The starting design is a 65-residue minibinder against the UPF0250 protein HMPREF1052_1112 from Pasteurellaceae.

Target sequence: MATEQDFEKLKEVMEFPAKMTFKVAGINREGLAADLVAVVQQYLKGDYTPRETKSSKGTYNSVSIDIVAENFDQVETLYKELAKVDGVKLVI

Starting design: SLAEYLQFFYIKEENGPVLVPPTREGYDRVMRYIEKNFGKDESDPFDRELRETKRRILEAWEALQ

In silico complex, binder last:
């Protein structure tokens, strides 16, 4: 079970601004990457070029988005909001 | 930098997204989730990418400890 103490250690070692890549694995559907970029842009204005890697059978897509986070709250918010997008199974 | 490898994990469970902490136990839970829900085909670029990402995150976490 995740606790706030588990995340306090991470906060102590992260320095901002921080270059990060969000990697989102989900169902391969029309608009997945665009929906994920829209979430990122809602919290961090900018131009984003998502990188996509589809599974061989076409069932899944991995979408990677590079960002520069200004603080830990942005990181936490983006993980939560990206995970809510329809079709998402994993955010790392 | 080390920061680009220190990431949270969210996995989609039956009752919605679950935040998994960046701990060894959390890493193991995500590994099991990936093995259960995705393939293990070395010729599949999607499968390779997921395994590479997992390796990088674990290495970064161990370096932090």

All structures and outcomes here are model predictions, untested by experiment.

The binder's first strand pairs with a target strand, Y10 and K12 making backbone hydrogen bonds to target V91 and K89. Just before it, binder F8 lies against the target's helical residues F7, L10, F72, V75 and Y79. The binder's helices cover the target's sheet, where binder F38 and F46 meet target Y60 and binder E49 forms a salt bridge with target K23.

## Step 1: Q7K/L64A

Binder loop residue Q7 hydrogen-bonds to the backbone of target T21 and touches Y79 and I92, while binder L64, in the second helix, grazes target V13. The pair is predicted to be beneficial and becomes the running best. K7 keeps the T21 and I92 contacts, and A64 has no steady partner, so the contacts do not explain the gain.

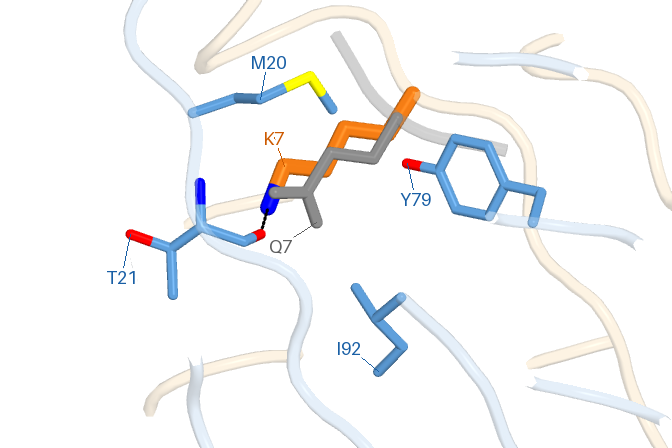
Q7K with target M20, T21, Y79 and I92, showing the old side chain in gray, the new in orange and target residues in blue. The close-ups each come from a single predicted structure, whose polar contacts are dashed; the description keeps to bonds found in a majority of the models.

## Step 2: F8I/F38Y

Binder F8 rests against target F7, L10, F72 and Y79, and binder F38, in the first helix, against target Y60 and K89. The variant comes out far behind in the prediction and is dropped. It cannot be placed confidently on the target. Isoleucine may underfill the space around position 8, or the added hydroxyl may fit poorly at 38.

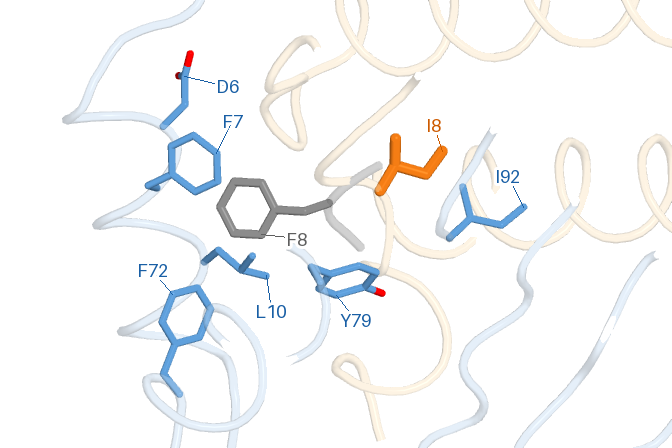
F8I with target F7, L10, F72 and Y79.

## Step 3: F9L/F46Y

Binder strand residue F9 touches target I92, while binder F46, in the second helix, spans target A25, S55 and Y60 to S62. These mutations are predicted to be strongly deleterious and are not kept. No reliable bound arrangement emerges, leaving the cause unresolved.

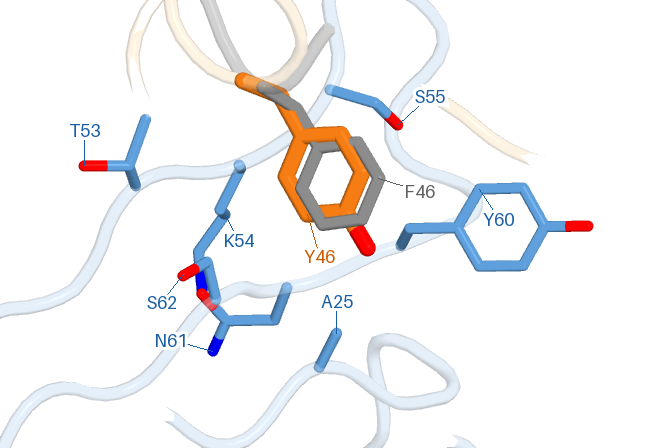
F46Y beside target A25, S55, Y60 and S62.

## Step 4: Y10E

Besides pairing with target V91, binder Y10 lays its ring against target Y79, K80 and A83. Glutamate comes out behind in the prediction, and the running best stands. E10 preserves the backbone pairing but loses contact with K80, suggesting that the nearby positive charge does not compensate for the missing ring here.

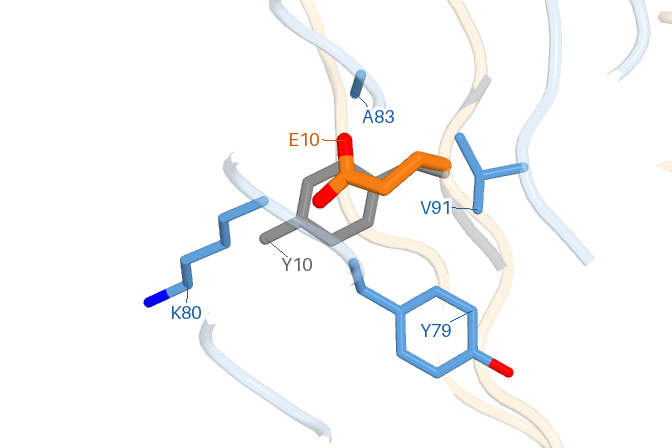
Y10E with target Y79, K80, A83 and V91.

## Step 5: K54A

Binder K54, in the second helix, has no consistent contact with the target. The prediction puts alanine far ahead, making this the running best. A54 only brushes target I92, but binder E4 gains a salt bridge to target K19 and binder L6 touches target L10, while binder P17 leaves target A83. Removing a long, charged side chain may let the binder settle better, an apparently indirect benefit.

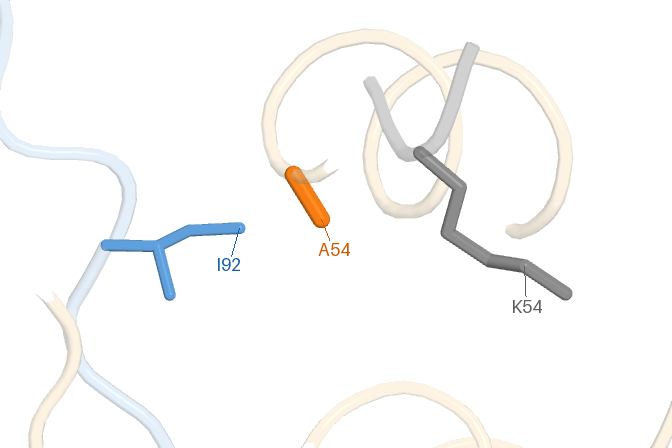
Binder K54A near target I92.

## Step 6: E4Q/F38V

Binder loop residue E4 pairs with target K19, and binder F38 covers target A25, G26, Y60 and K89. The combination is predicted to be deleterious and is set aside. Q4 loses the salt bridge, and V38 no longer reaches A25 or G26. Either the missing charge or the smaller hydrophobic surface could be responsible.

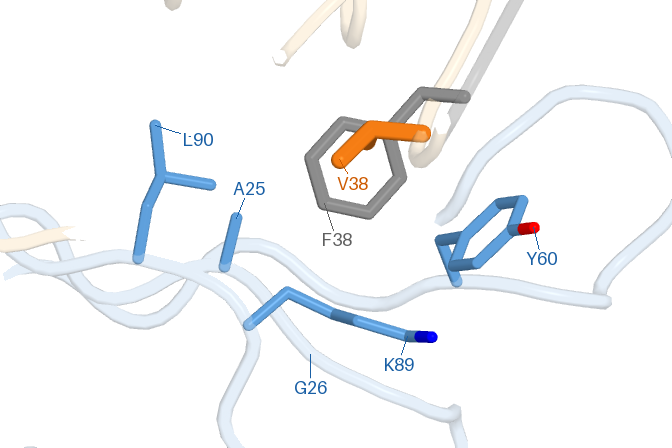
F38V with target A25, G26, Y60 and K89.

## Step 7: Y10F/L19V

Binder Y10 contacts target Y79, K80 and A83, while binder L19, on the second strand, touches target F7. The predicted effect is neutral, and the running best is unchanged. Both new residues retain those partners, so the tyrosine hydroxyl and the full length of leucine appear dispensable.

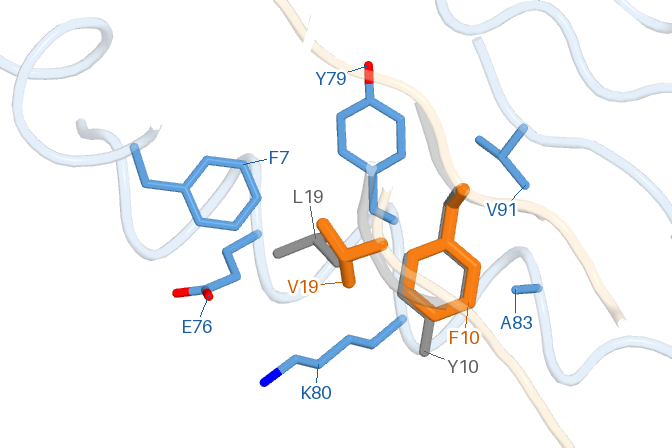
Y10F/L19V with target F7, Y79, K80 and A83.

## Step 8: T53A

Binder T53 faces target K23 and I92 from the second helix. Alanine comes out about level in the prediction and is not adopted. It touches the same residues, which suggests that the threonine hydroxyl contributes little.

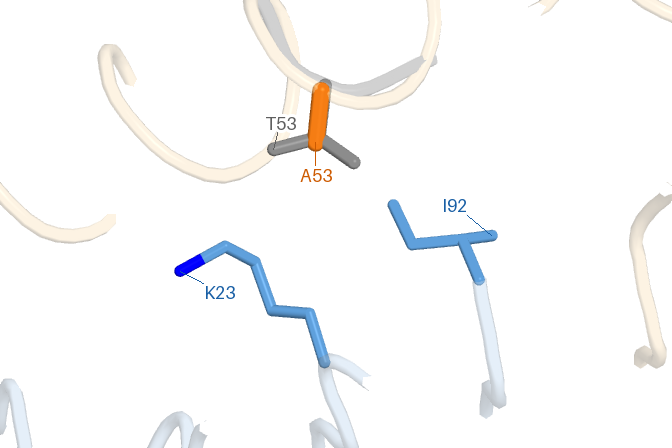
Binder T53A against target K23 and I92.

## Step 9: E4Y/F46Y

Binder E4 holds the salt bridge to target K19, and binder F46 lies across the target's sheet, reaching A25. This variant falls behind the running best in the prediction and is discarded. Y4 trades the salt bridge for hydrogen bonds to target T21 and D66, while Y46 leaves A25 and meets target K54. The more polar ring may suit that patch less well, though the lost charge could also matter.

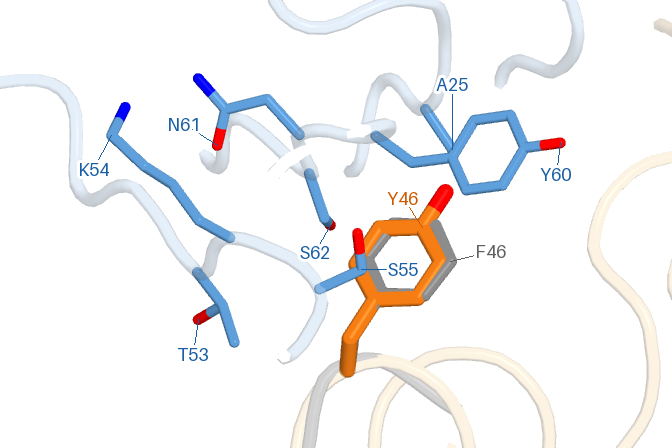
F46Y with target A25, T53, K54 and Y60.

## Step 10: K7Q/D44E

Binder K7 hydrogen-bonds to the target backbone at T21 and I92, and binder D44 sits loop against loop with target S55 and S56. Together the mutations are predicted to be deleterious, so neither is kept. Q7 exchanges its backbone bonds for one to target Y79, and E44 holds S56 but leaves S55. Lysine may better suit I92, which ends the modelled target chain, but its effect is not isolated.

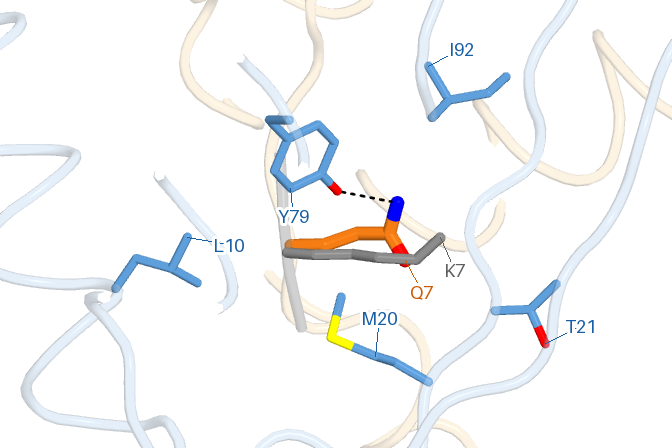
K7Q among target M20, T21, Y79 and I92.

## Step 11: F9W/E49P

Binder F9 leans on target I92, while binder E49 pairs with target K23 and hydrogen-bonds to target T53. The prediction places the variant far behind, and it is dropped. W9 still touches I92, but P49 loses both polar interactions. Proline also lacks the backbone NH that a helix uses, making it the likelier cause.

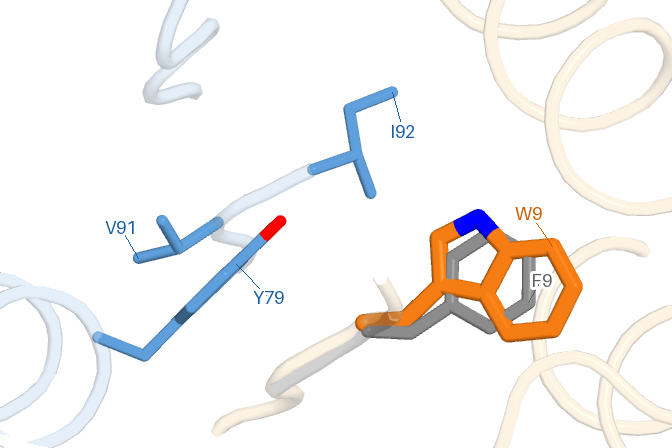
F9W beside target Y79, V91 and I92.

## Step 12: K7I/E49N

Binder K7 bonds to the backbone of target T21 and I92, and binder E49 to target K23 and T53. Replacing both is predicted to be strongly deleterious, and the running best stays. I7 shifts toward target L10 and M14, while N49 scarcely reaches its partners. Isoleucine has no side-chain donor and asparagine is short and uncharged, so each probably removes a polar anchor.

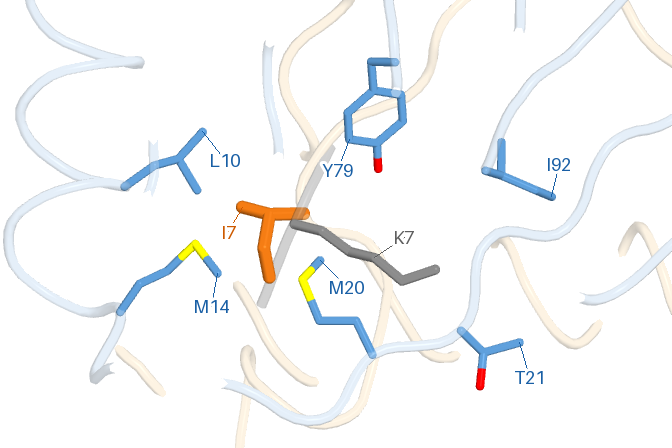
K7I with target L10, M14, T21 and I92.

## Step 13: E4D

Binder E4 lies against target K19, pairing with its charge. Aspartate is predicted to be neutral and is not carried forward. The shorter D4 only skims target K19 and M20, implying that this salt bridge matters little and pointing tentatively to F38V and F46Y in steps 6 and 9.

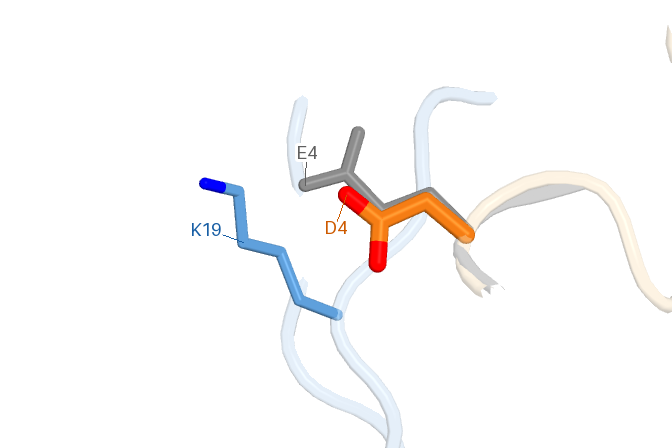
E4D next to target K19.

## Step 14: L19D/I34F

Binder L19 touches target F7, and binder I34, in the first helix, meets target L90. The pair comes out behind in the prediction and is left out. D19 still contacts F7 but brings a negative charge close to target E76, while F34 makes only glancing contact with L90. Repulsion and a poorly fitting ring are both plausible causes.

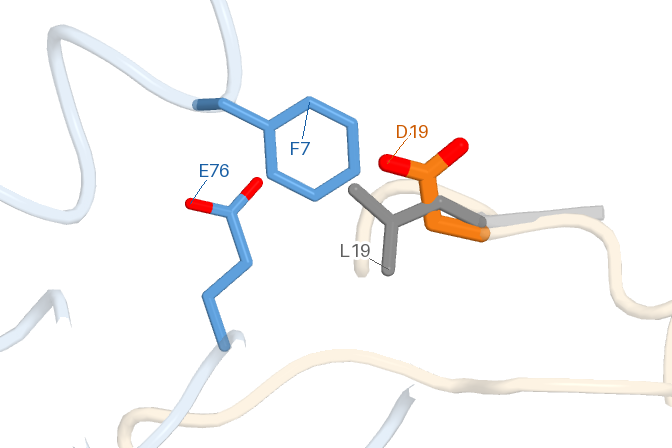
L19D with target F7 and E76.

## Step 15: Y10E/L19P

Binder Y10 rests on target Y79, K80 and A83, and binder L19 on target F7. The combination is predicted to be beneficial and becomes the running best. E10 keeps the strand pairing and touches Y79 and K80, P19 stays on F7, and binder K12 gains contacts with target K84 and V85. Since Y10E alone falls behind in step 4, proline may reposition the strands so that glutamate sits better beside K80. However, L19P is never tested alone, and the background now includes K54A.

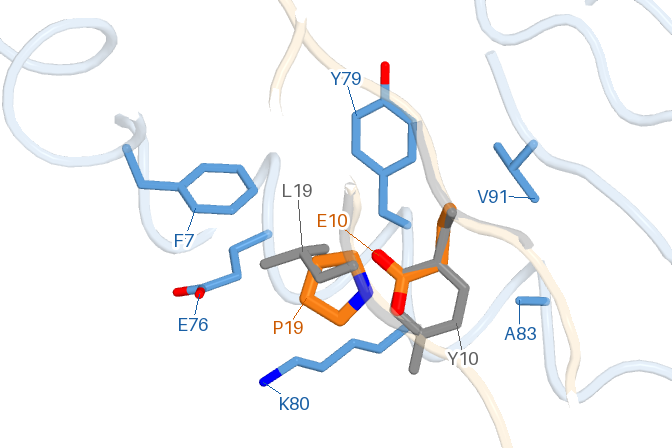
Y10E/L19P with target F7, Y79, K80 and V91.

## Step 16: K12A/T53I

Binder K12 hydrogen-bonds to the backbone of target A83, V85 and V88, and binder T53 contacts target K23 and I92. This variant comes out far behind in the prediction and is rejected. A12 retains the strand pairing but loses those side-chain bonds, whereas I53 keeps its partners. Lysine's amine suits the carbonyls exposed at the end of the target's helix, so its loss is the likelier explanation, although crowding by I53 is possible.

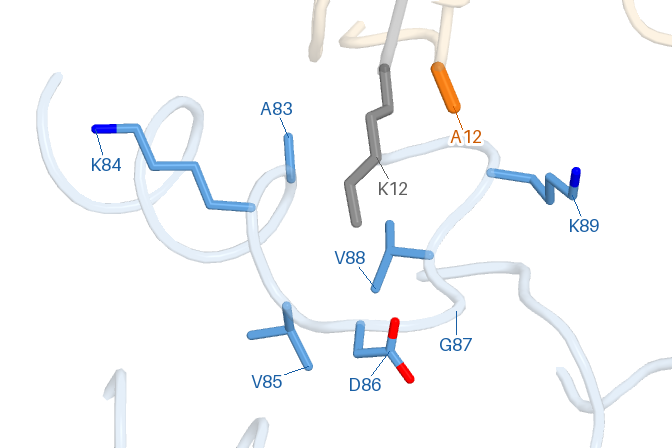
K12A with target A83, V85, V88 and K89.

## Step 17: Y33F

Binder Y33, in the first helix, lies along target K89 and hydrogen-bonds to its backbone. The mutation is predicted to be neutral, leaving the running best in place. F33 loses the bond but touches target K89 and L90, so nonpolar contact may make up for the hydroxyl.

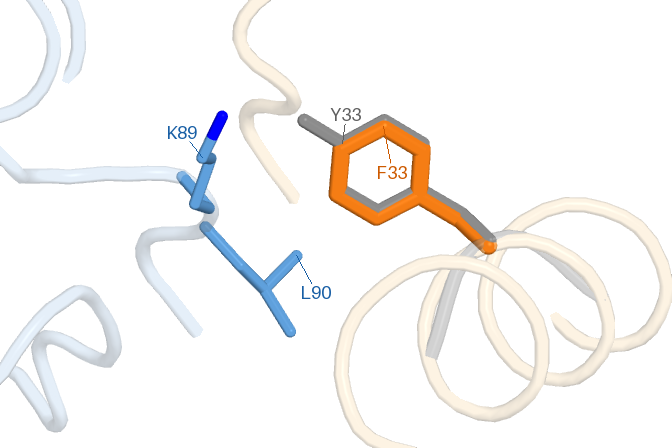
Y33F beside target K89 and L90.

## The resulting design

The overall best is the design from step 15, which carries Q7K/Y10E/L19P/K54A/L64A. It comes out far ahead of the start in the prediction, with a confidently modelled interface.

Final sequence: SLAEYLKFFEIKEENGPVPVPPTREGYDRVMRYIEKNFGKDESDPFDRELRETARRILEAWEAAQ

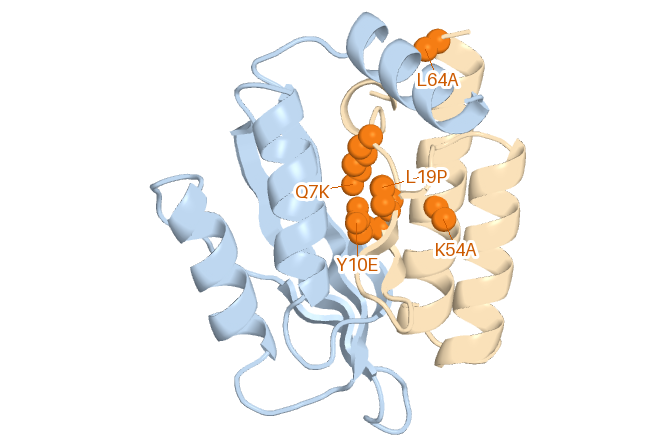
The final complex, with the target pale blue, the binder pale orange and side chains that differ from the start as orange spheres.

The predictions favor a binder strand paired with target K89 and V91, flanked by hydrophobic contacts. Phenylalanines at binder 8, 9, 38 and 46 cover the target's helices and sheet. Polar anchoring comes from lysines at binder 7 and 12, which reach the target backbone, and glutamate at 49, opposite target K23. Every variant replacing one of these residues falls behind, though always as a double mutation, so their individual weights are uncertain.

The clearest single preference is for alanine over lysine at binder 54. Glutamate at binder 10 is favored only in the design that also has P19 and A54. The binder tolerates aspartate at 4, phenylalanine at 33 and alanine at 53. With the same caution about paired mutations, the predictions argue against shrinking the binder's interface phenylalanines, adding hydroxyls at 38 or 46, putting proline or asparagine at 49, or placing an acid at 19 near target E76.